# Reading a nanobody interface on guanylate kinase

Our target is guanylate kinase from an Acidobacteriota bacterium: MIQHPGNVFVVSAPSGTGKSTLSQRLIERVPDLVFSTSVTTRPPRTGEVDGQDYFFVDDAKFDAMVRAGDFVEWVQVYERRYGTSRPWLEEVLASGKDVLLDIETTGALNIRRAIPDAVMIFILPPSAEALEGRLRGRGKDSEEQVRLRLQHARHEMDLYHAYDFLIVNDDLERAYRQFESVIWATRARKERMLGAAQAILGGFPKG

Our starting binder is this nanobody: EVQLVESGGGVVQPGGSLRLSCVASRITLRGSFVAWYRQTPGNQRDWLATIINDGTTKYADSVKGRFTVSRDNAKNTVYLQMNSLRPEDTALYYCRDINRNYWGQGTLVTVSS

Predicted starting complex, target first:
Amino acid sequence: MIQHPGNVFVVSAPSGTGKSTLSQRLIERVPDLVFSTSVTTRPPRTGEVDGQDYFFVDDAKFDAMVRAGDFVEWVQVYERRYGTSRPWLEEVLASGKDVLLDIETTGALNIRRAIPDAVMIFILPPSAEALEGRLRGRGKDSEEQVRLRLQHARHEMDLYHAYDFLIVNDDLERAYRQFESVIWATRARKERMLGAAQAILGGFPKG
Amino acid sequence: EVQLVESGGGVVQPGGSLRLSCVASRITLRGSFVAWYRQTPGNQRDWLATIINDGTTKYADSVKGRFTVSRDNAKNTVYLQMNSLRPEDTALYYCRDINRNYWGQGTLVTVSS
Repeated sequence: MIQHPGNVFVVSAPSGTGKSTLSQRLIERVPDLVFSTSVTTRPPRTGEVDGQDYFFVDDAKFDAMVRAGDFVEWVQVYERRYGTSRPWLEEVLASGKDVLLDIETTGALNIRRAIPDAVMIFILPPSAEALEGRLRGRGKDSEEQVRLRLQHARHEMDLYHAYDFLIVNDDLERAYRQFESVIWATRARKERMLGAAQAILGGFPKG
Repeated sequence: EVQLVESGGGVVQPGGSLRLSCVASRITLRGSFVAWYRQTPGNQRDWLATIINDGTTKYADSVKGRFTVSRDNAKNTVYLQMNSLRPEDTALYYCRDINRNYWGQGTLVTVSS
């Protein structure tokens, strides 16, 4: 088995694009790919499992982690904070496994700064109409709230130029194949395979 | 409050064995990466072993073949089995939840010659 350091993949998408479905399928089908579980100050909701849905901490612990440099990235969303554990990420990558980070655009830009080699993937809805239909189908938002969410989504999507890959989720099976292909292609990049190539060449007689 | 509690330390003769336990309260270790470290006076904590959530393990060269880390999720416990102990293994032993960076208080192991 050929061993190499793990890769970091970042996926971002506006709400309602099917990112969760694509990501879940990827984790289930692609070996040696670990999904990132965030550390959060938010209390558990009914049915959430500590260590699976989130790593729950109080504010004091989160603050201590910030001061210690224990986050690769973190964000504040209203009164709650979310972050990606640096010691955990380093451990996964050192084991030779890849990591999939499901992060909104601000956090993704922070990852790019901290890890220039991160592979950044943006998933787009098939059209503005499709996204609007999904947002209205939730049934609890006023017309004003829907407009604001669409404006926010537009702003998020304007950041696509900072991403390495763009995937339109107009057909789930095709979008999944594209998503999976990014993972496999990255694993085969020359820079990641140099050690394996050198080991193989070392088994051949020198001329 | 969240606590990691190490136990199982004590005094043992060279060549002996000890099994350390790390039990967590108020958090679940099942999903965490858990590591063992040791520290002698005046020195930094030295990494020894890590067990990740899928059971994969990694060891420092100084303990490979002598120490084994394992996990019992039903007991919310991680173990360090230490065999063929040497006087230089005398140290304070700590466990750590890597994901949230919680540390235990440590358990002392003394290998008397």

## The site

We number residues sequentially along each chain, with no antibody scheme. The nanobody's CDR3 lies across the target's Phe55, Ser85 and Trp88 and reaches Asp50, Lys61 and Asp70. CDR1 meets Asp50 and the target helix carrying Trp88, Glu91 and Val92, while CDR2 makes polar contacts with Glu91 and Lys97.

Every structure and binding effect here is a model prediction, so experiments could tell a different story. Each variant carries replacements in the binder and is compared with the reference, the best design so far.

## CDR3 and its flanking contacts

We begin with phenylalanine 33 to tyrosine and threonine 50 to asparagine: a much worse binder, by prediction. In the reference, Phe33 in CDR1 rests on the target's Trp88, Glu91 and Val92, and Thr50 in CDR2 hydrogen-bonds to Glu91. The variant has no reliable pose, so we cannot tell which replacement disturbs that arrangement.

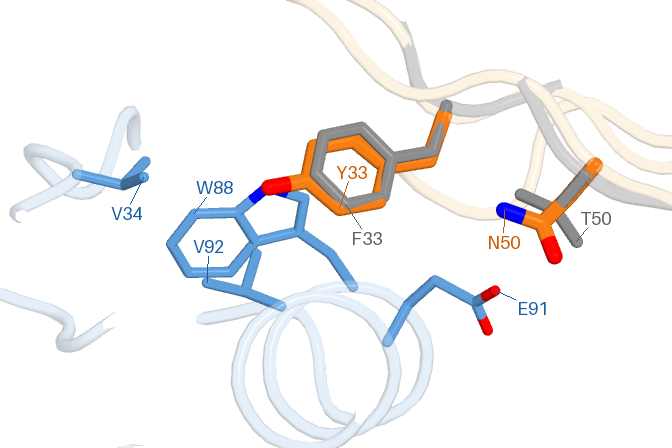
Phenylalanine 33 to tyrosine and threonine 50 to asparagine, overlaid on the reference pose near Trp88, Glu91 and Val92, with old side chains gray, new ones orange and target residues blue. In every panel, a dashed line is a polar contact in that particular model; the text counts only contacts that most of the models share.

Following threonine 28 to asparagine and arginine 100 to glutamate, predicted affinity decreases sharply. Thr28 makes a backbone hydrogen bond with the target's Asp50. Arg100, in CDR3, forms a salt bridge with that same aspartate and lies against Phe55 and Val57. No dependable pose emerges, but putting a negative charge near Asp50 plausibly contributes.

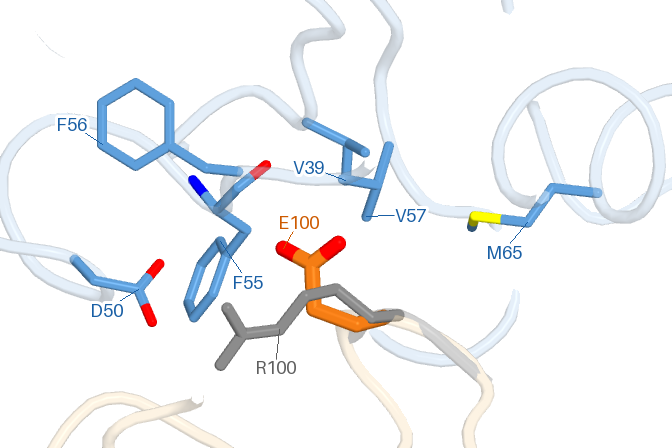
Arginine 100 to glutamate, overlaid on the reference pose near the target's Asp50, Phe55 and Val57.

If we change isoleucine 98 to phenylalanine and asparagine 99 to leucine, binding is expected to be badly compromised. Ile98 sits against the target's Pro87 and Trp88, and Asn99 against Phe55 and Trp88, with a backbone hydrogen bond to Ser85. The variant cannot be placed with confidence. Hydrophobic character alone is apparently not enough here.

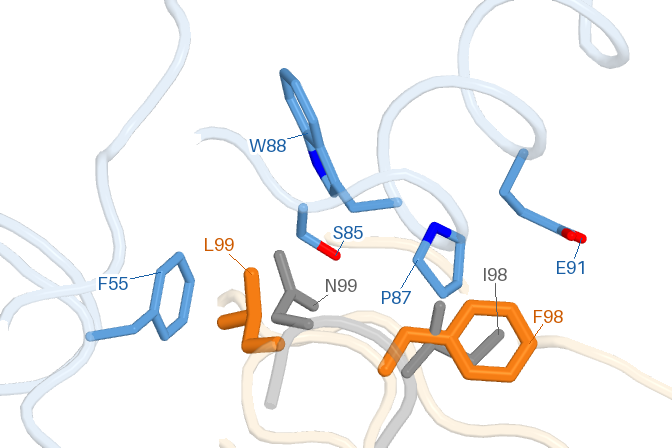
Isoleucine 98 to phenylalanine and asparagine 99 to leucine, overlaid on the reference pose near the target's Phe55, Pro87 and Trp88.

In simulations, the variant with serine 32 to lysine and asparagine 101 to aspartate is predicted to bind far less favorably. Ser32 only grazes the target's Phe55, whereas Asn101 hydrogen-bonds to Asp70 and, through the backbone, to Lys61. The new pose is uncertain. Aspartate may be repelled by Asp70, though the long lysine could also be responsible.

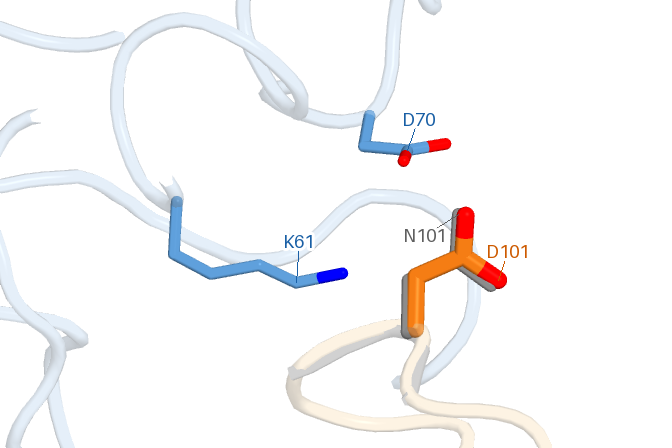
Asparagine 101 to aspartate, overlaid on the reference pose beside the target's Lys61 and Asp70.

As for glycine 31 to histidine with arginine 100 to valine, this variant is predicted to bind much more loosely. Gly31 has only glancing contact with the target's Gly51 and Phe55. We have no trustworthy pose, but valine lacks both the reach and the charge for Arg100's salt bridge to Asp50.

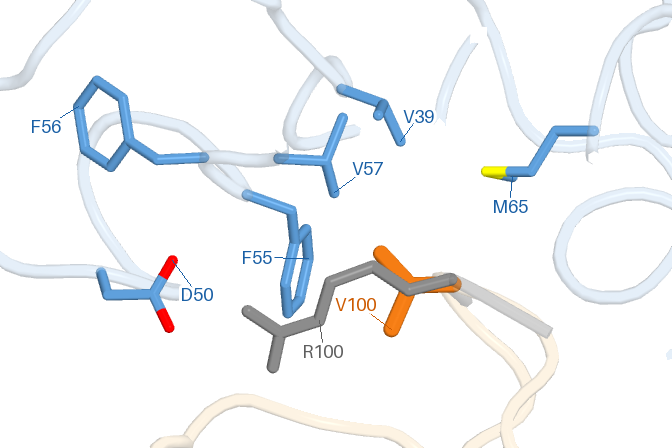
Arginine 100 to valine, with the target's Asp50, Phe55 and Val57.

## Around the Trp88 helix

Should the binder carry phenylalanine 33 to glycine and isoleucine 52 to leucine, its computed affinity rises greatly. Gly33 gives up the ring's contacts with the helix. In CDR2, Ile52 only brushes the target's Lys97, while Leu52 settles against Val92.

Elsewhere, the binder's Thr56 gains a hydrogen bond to Lys97, its Arg96 meets Pro87, and its Ile98 gains a backbone hydrogen bond to Ser85. Perhaps the pair lets the loops seat better, though neither replacement can be credited alone. We carry both into the new reference.

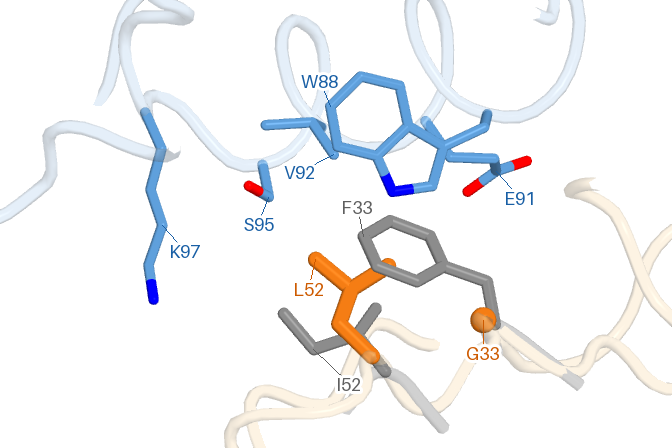
Phenylalanine 33 to glycine and isoleucine 52 to leucine, with the target's Trp88, Glu91, Val92 and Lys97.

Now isoleucine 98 to threonine and asparagine 99 to tyrosine: a far worse binder in the model. Thr98 keeps the target's Ser85 and Glu91 but loses Pro87 and Trp88, and the binder's Arg96 also leaves Pro87. Tyr99 retains the asparagine's contacts and adds the target's Thr37 and Val39, including a hydrogen bond to the Thr37 backbone. Those additions may not repay the lost hold on the helix.

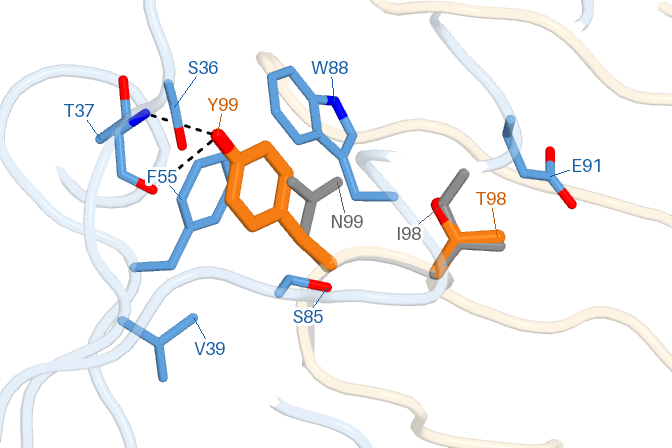
Isoleucine 98 to threonine and asparagine 99 to tyrosine, with the target's Thr37, Val39, Phe55 and Trp88.

With isoleucine 98 to glycine and arginine 100 to glycine, modelled affinity drops steeply. The side chains that meet the target's Pro87 and Trp88 on one side, and Asp50, Phe55 and Val57 on the other, are gone. No convincing pose is found, and a more flexible CDR3 may add to the cost.

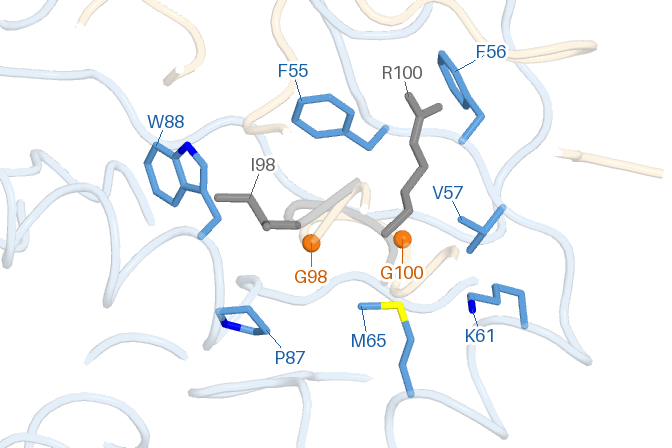
Isoleucine 98 and arginine 100 to glycine, overlaid on the reference pose near the target's Phe55, Val57, Pro87 and Trp88.

If we make glycine 31 to arginine and lysine 58 to histidine, binding is predicted to suffer greatly. Arg31 reaches the target's Val49 and Gly51, while position 58 in CDR2 keeps Ser95 but loses Ala94. The whole pose shifts, and the backbone hydrogen bonds from Thr28 to the target's Asp50 and from Arg100 to its Lys61 disappear. That displacement may outweigh the new contact.

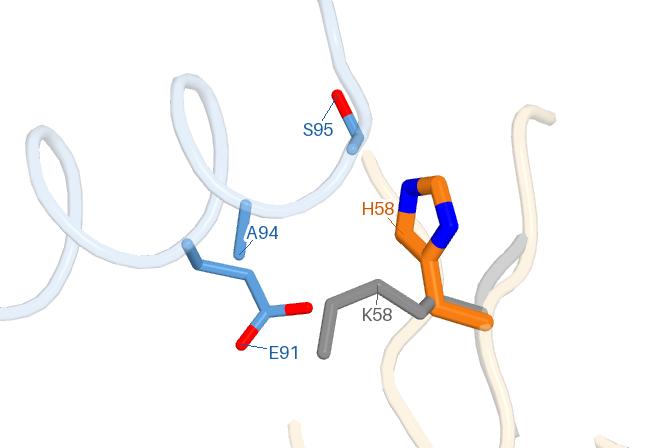
Lysine 58 to histidine, beside the target's Glu91, Ala94 and Ser95.

In simulations, the variant with glycine 33 to tyrosine and asparagine 99 to proline is predicted to bind more favorably. Where glycine has no steady contact, Tyr33 meets the target's Phe55, Trp88 and Val92 and hydrogen-bonds to Trp88. Pro99 preserves the asparagine's contacts and may stiffen CDR3. The binder's Thr28 also packs against Asp50, although its Thr50, Leu52 and Thr56 lose their contacts with Glu91, Val92 and Lys97, respectively.

Both replacements join the reference. Notice that Tyr33 also appears in our first variant, so its effect seems to depend on the residues around it.

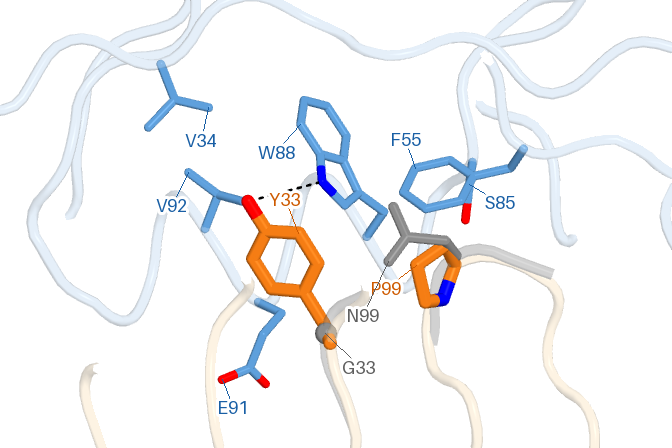
Glycine 33 to tyrosine and asparagine 99 to proline, with the target's Phe55, Ser85, Trp88 and Val92.

## From the Asp50 loop across to Lys97

Turning to glycine 31 to lysine with tyrosine 102 to arginine, we get much looser predicted binding. Tyr102 rests against the target's Lys61, so arginine there could bring like charges together. With no credible pose, that remains an inference, and Lys31 may share the blame.

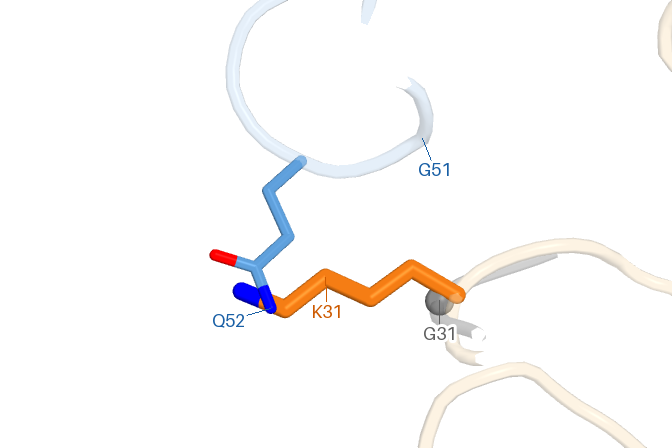
Glycine 31 to lysine, overlaid on the reference pose near the target's Gly51 and Gln52.

Should the binder carry isoleucine 27 to lysine and threonine 28 to glycine, its expected affinity falls a long way. Lys27 makes closer contact with the target's Asp50 than isoleucine does, but forms no salt bridge. Gly28 loses the backbone hydrogen bond and most of its contact there. Farther off, the binder's Leu52 gains Lys97 and its Asn101 stops packing against Asp70. Glycine may leave CDR1 too mobile to hold its place.

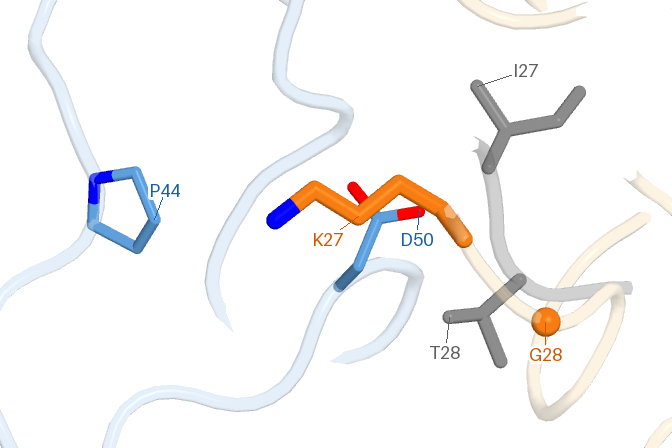
Isoleucine 27 to lysine and threonine 28 to glycine, near the target's Pro44 and Asp50.

Next, tyrosine 33 to glycine and isoleucine 98 to tryptophan: a markedly worse binder, as computed. Position 33 loses its contacts with the target's Phe55, Trp88 and Val92, while Trp98 reaches only Pro87 and Glu91, as isoleucine already does. Gly33 belongs to an earlier reference, so the cost may depend on having Pro99, or may come from the bulky tryptophan.

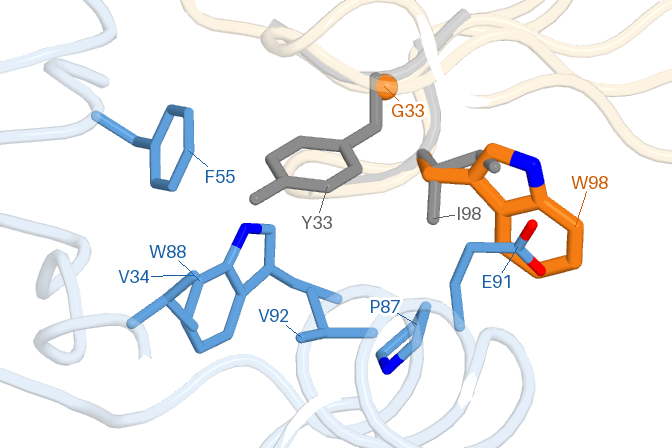
Tyrosine 33 to glycine and isoleucine 98 to tryptophan, with the target's Phe55, Pro87, Trp88 and Glu91.

Following threonine 28 to serine and glycine 31 to tyrosine, predicted affinity increases. Ser28 preserves the packing and backbone hydrogen bond at the target's Asp50. Tyr31 lies along Val49, Gly51 and Gln52, a loop that glycine scarcely reaches. The ring's broad, uncharged surface is a plausible reason, though the replacements are not tested apart. Both go into the reference.

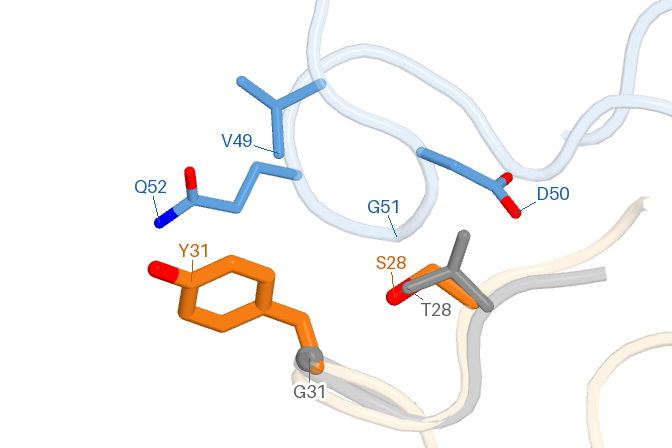
Threonine 28 to serine and glycine 31 to tyrosine, along the target's Val49, Asp50, Gly51 and Gln52.

If we change tyrosine 33 to lysine and aspartate 54 to serine, the model expects severely compromised binding. Lys33 still touches the target's Glu91 and Val92, but loses Trp88 and gains no salt bridge. In CDR2, Ser54 gives up the aspartate's salt bridge to Lys97. Either loss could matter.

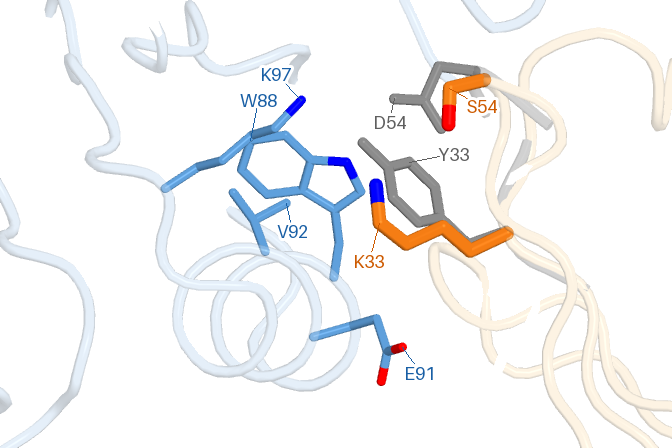
Tyrosine 33 to lysine and aspartate 54 to serine, with the target's Trp88, Glu91, Val92 and Lys97.

## The interface as a whole

The best design differs from the start by Ser28, Tyr31, Tyr33, Leu52 and Pro99. Its interface is modelled with confidence, and it is predicted to bind far better than the starting nanobody.

Here is its sequence: EVQLVESGGGVVQPGGSLRLSCVASRISLRYSYVAWYRQTPGNQRDWLATILNDGTTKYADSVKGRFTVSRDNAKNTVYLQMNSLRPEDTALYYCRDIPRNYWGQGTLVTVSS

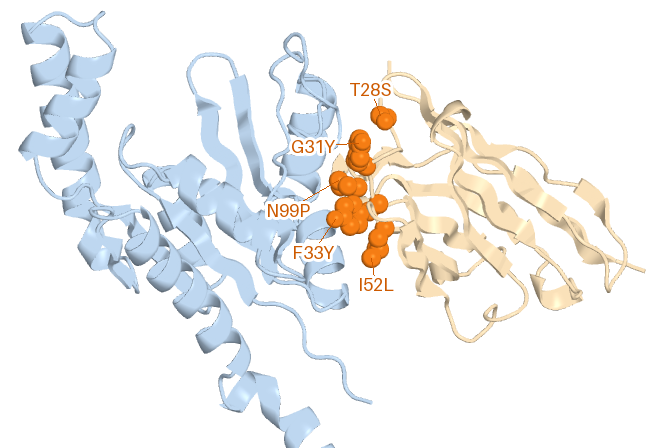
The final complex, with the target pale blue, the binder pale orange and side chains that differ from the start as orange spheres.

So what does this target want? In CDR3, the predictions favor a branched hydrophobic Ile98 against the target's Pro87 and Glu91, and a compact Pro99 against Phe55 and Trp88. They favor a long, positive Arg100 for Asp50, a neutral hydrogen-bonding Asn101 for Asp70, and an aromatic Tyr102 against Lys61.

In CDR1, they favor serine or threonine at 28 and, in this setting, tyrosines at 31 and 33 to cover the target's Asp50 loop and Trp88 helix. In CDR2, Leu52 ends up against the target's Glu91, while Asp54 and Lys58 supply complementary charges to Lys97 and Glu91.

They argue against removing those charge pairs, placing acids at binder positions 100 or 101, adding positive charge to CDR1, and replacing Ile98 with something tiny, polar or aromatic. Since every replacement is made with a partner, these preferences are best read as predictions about combinations.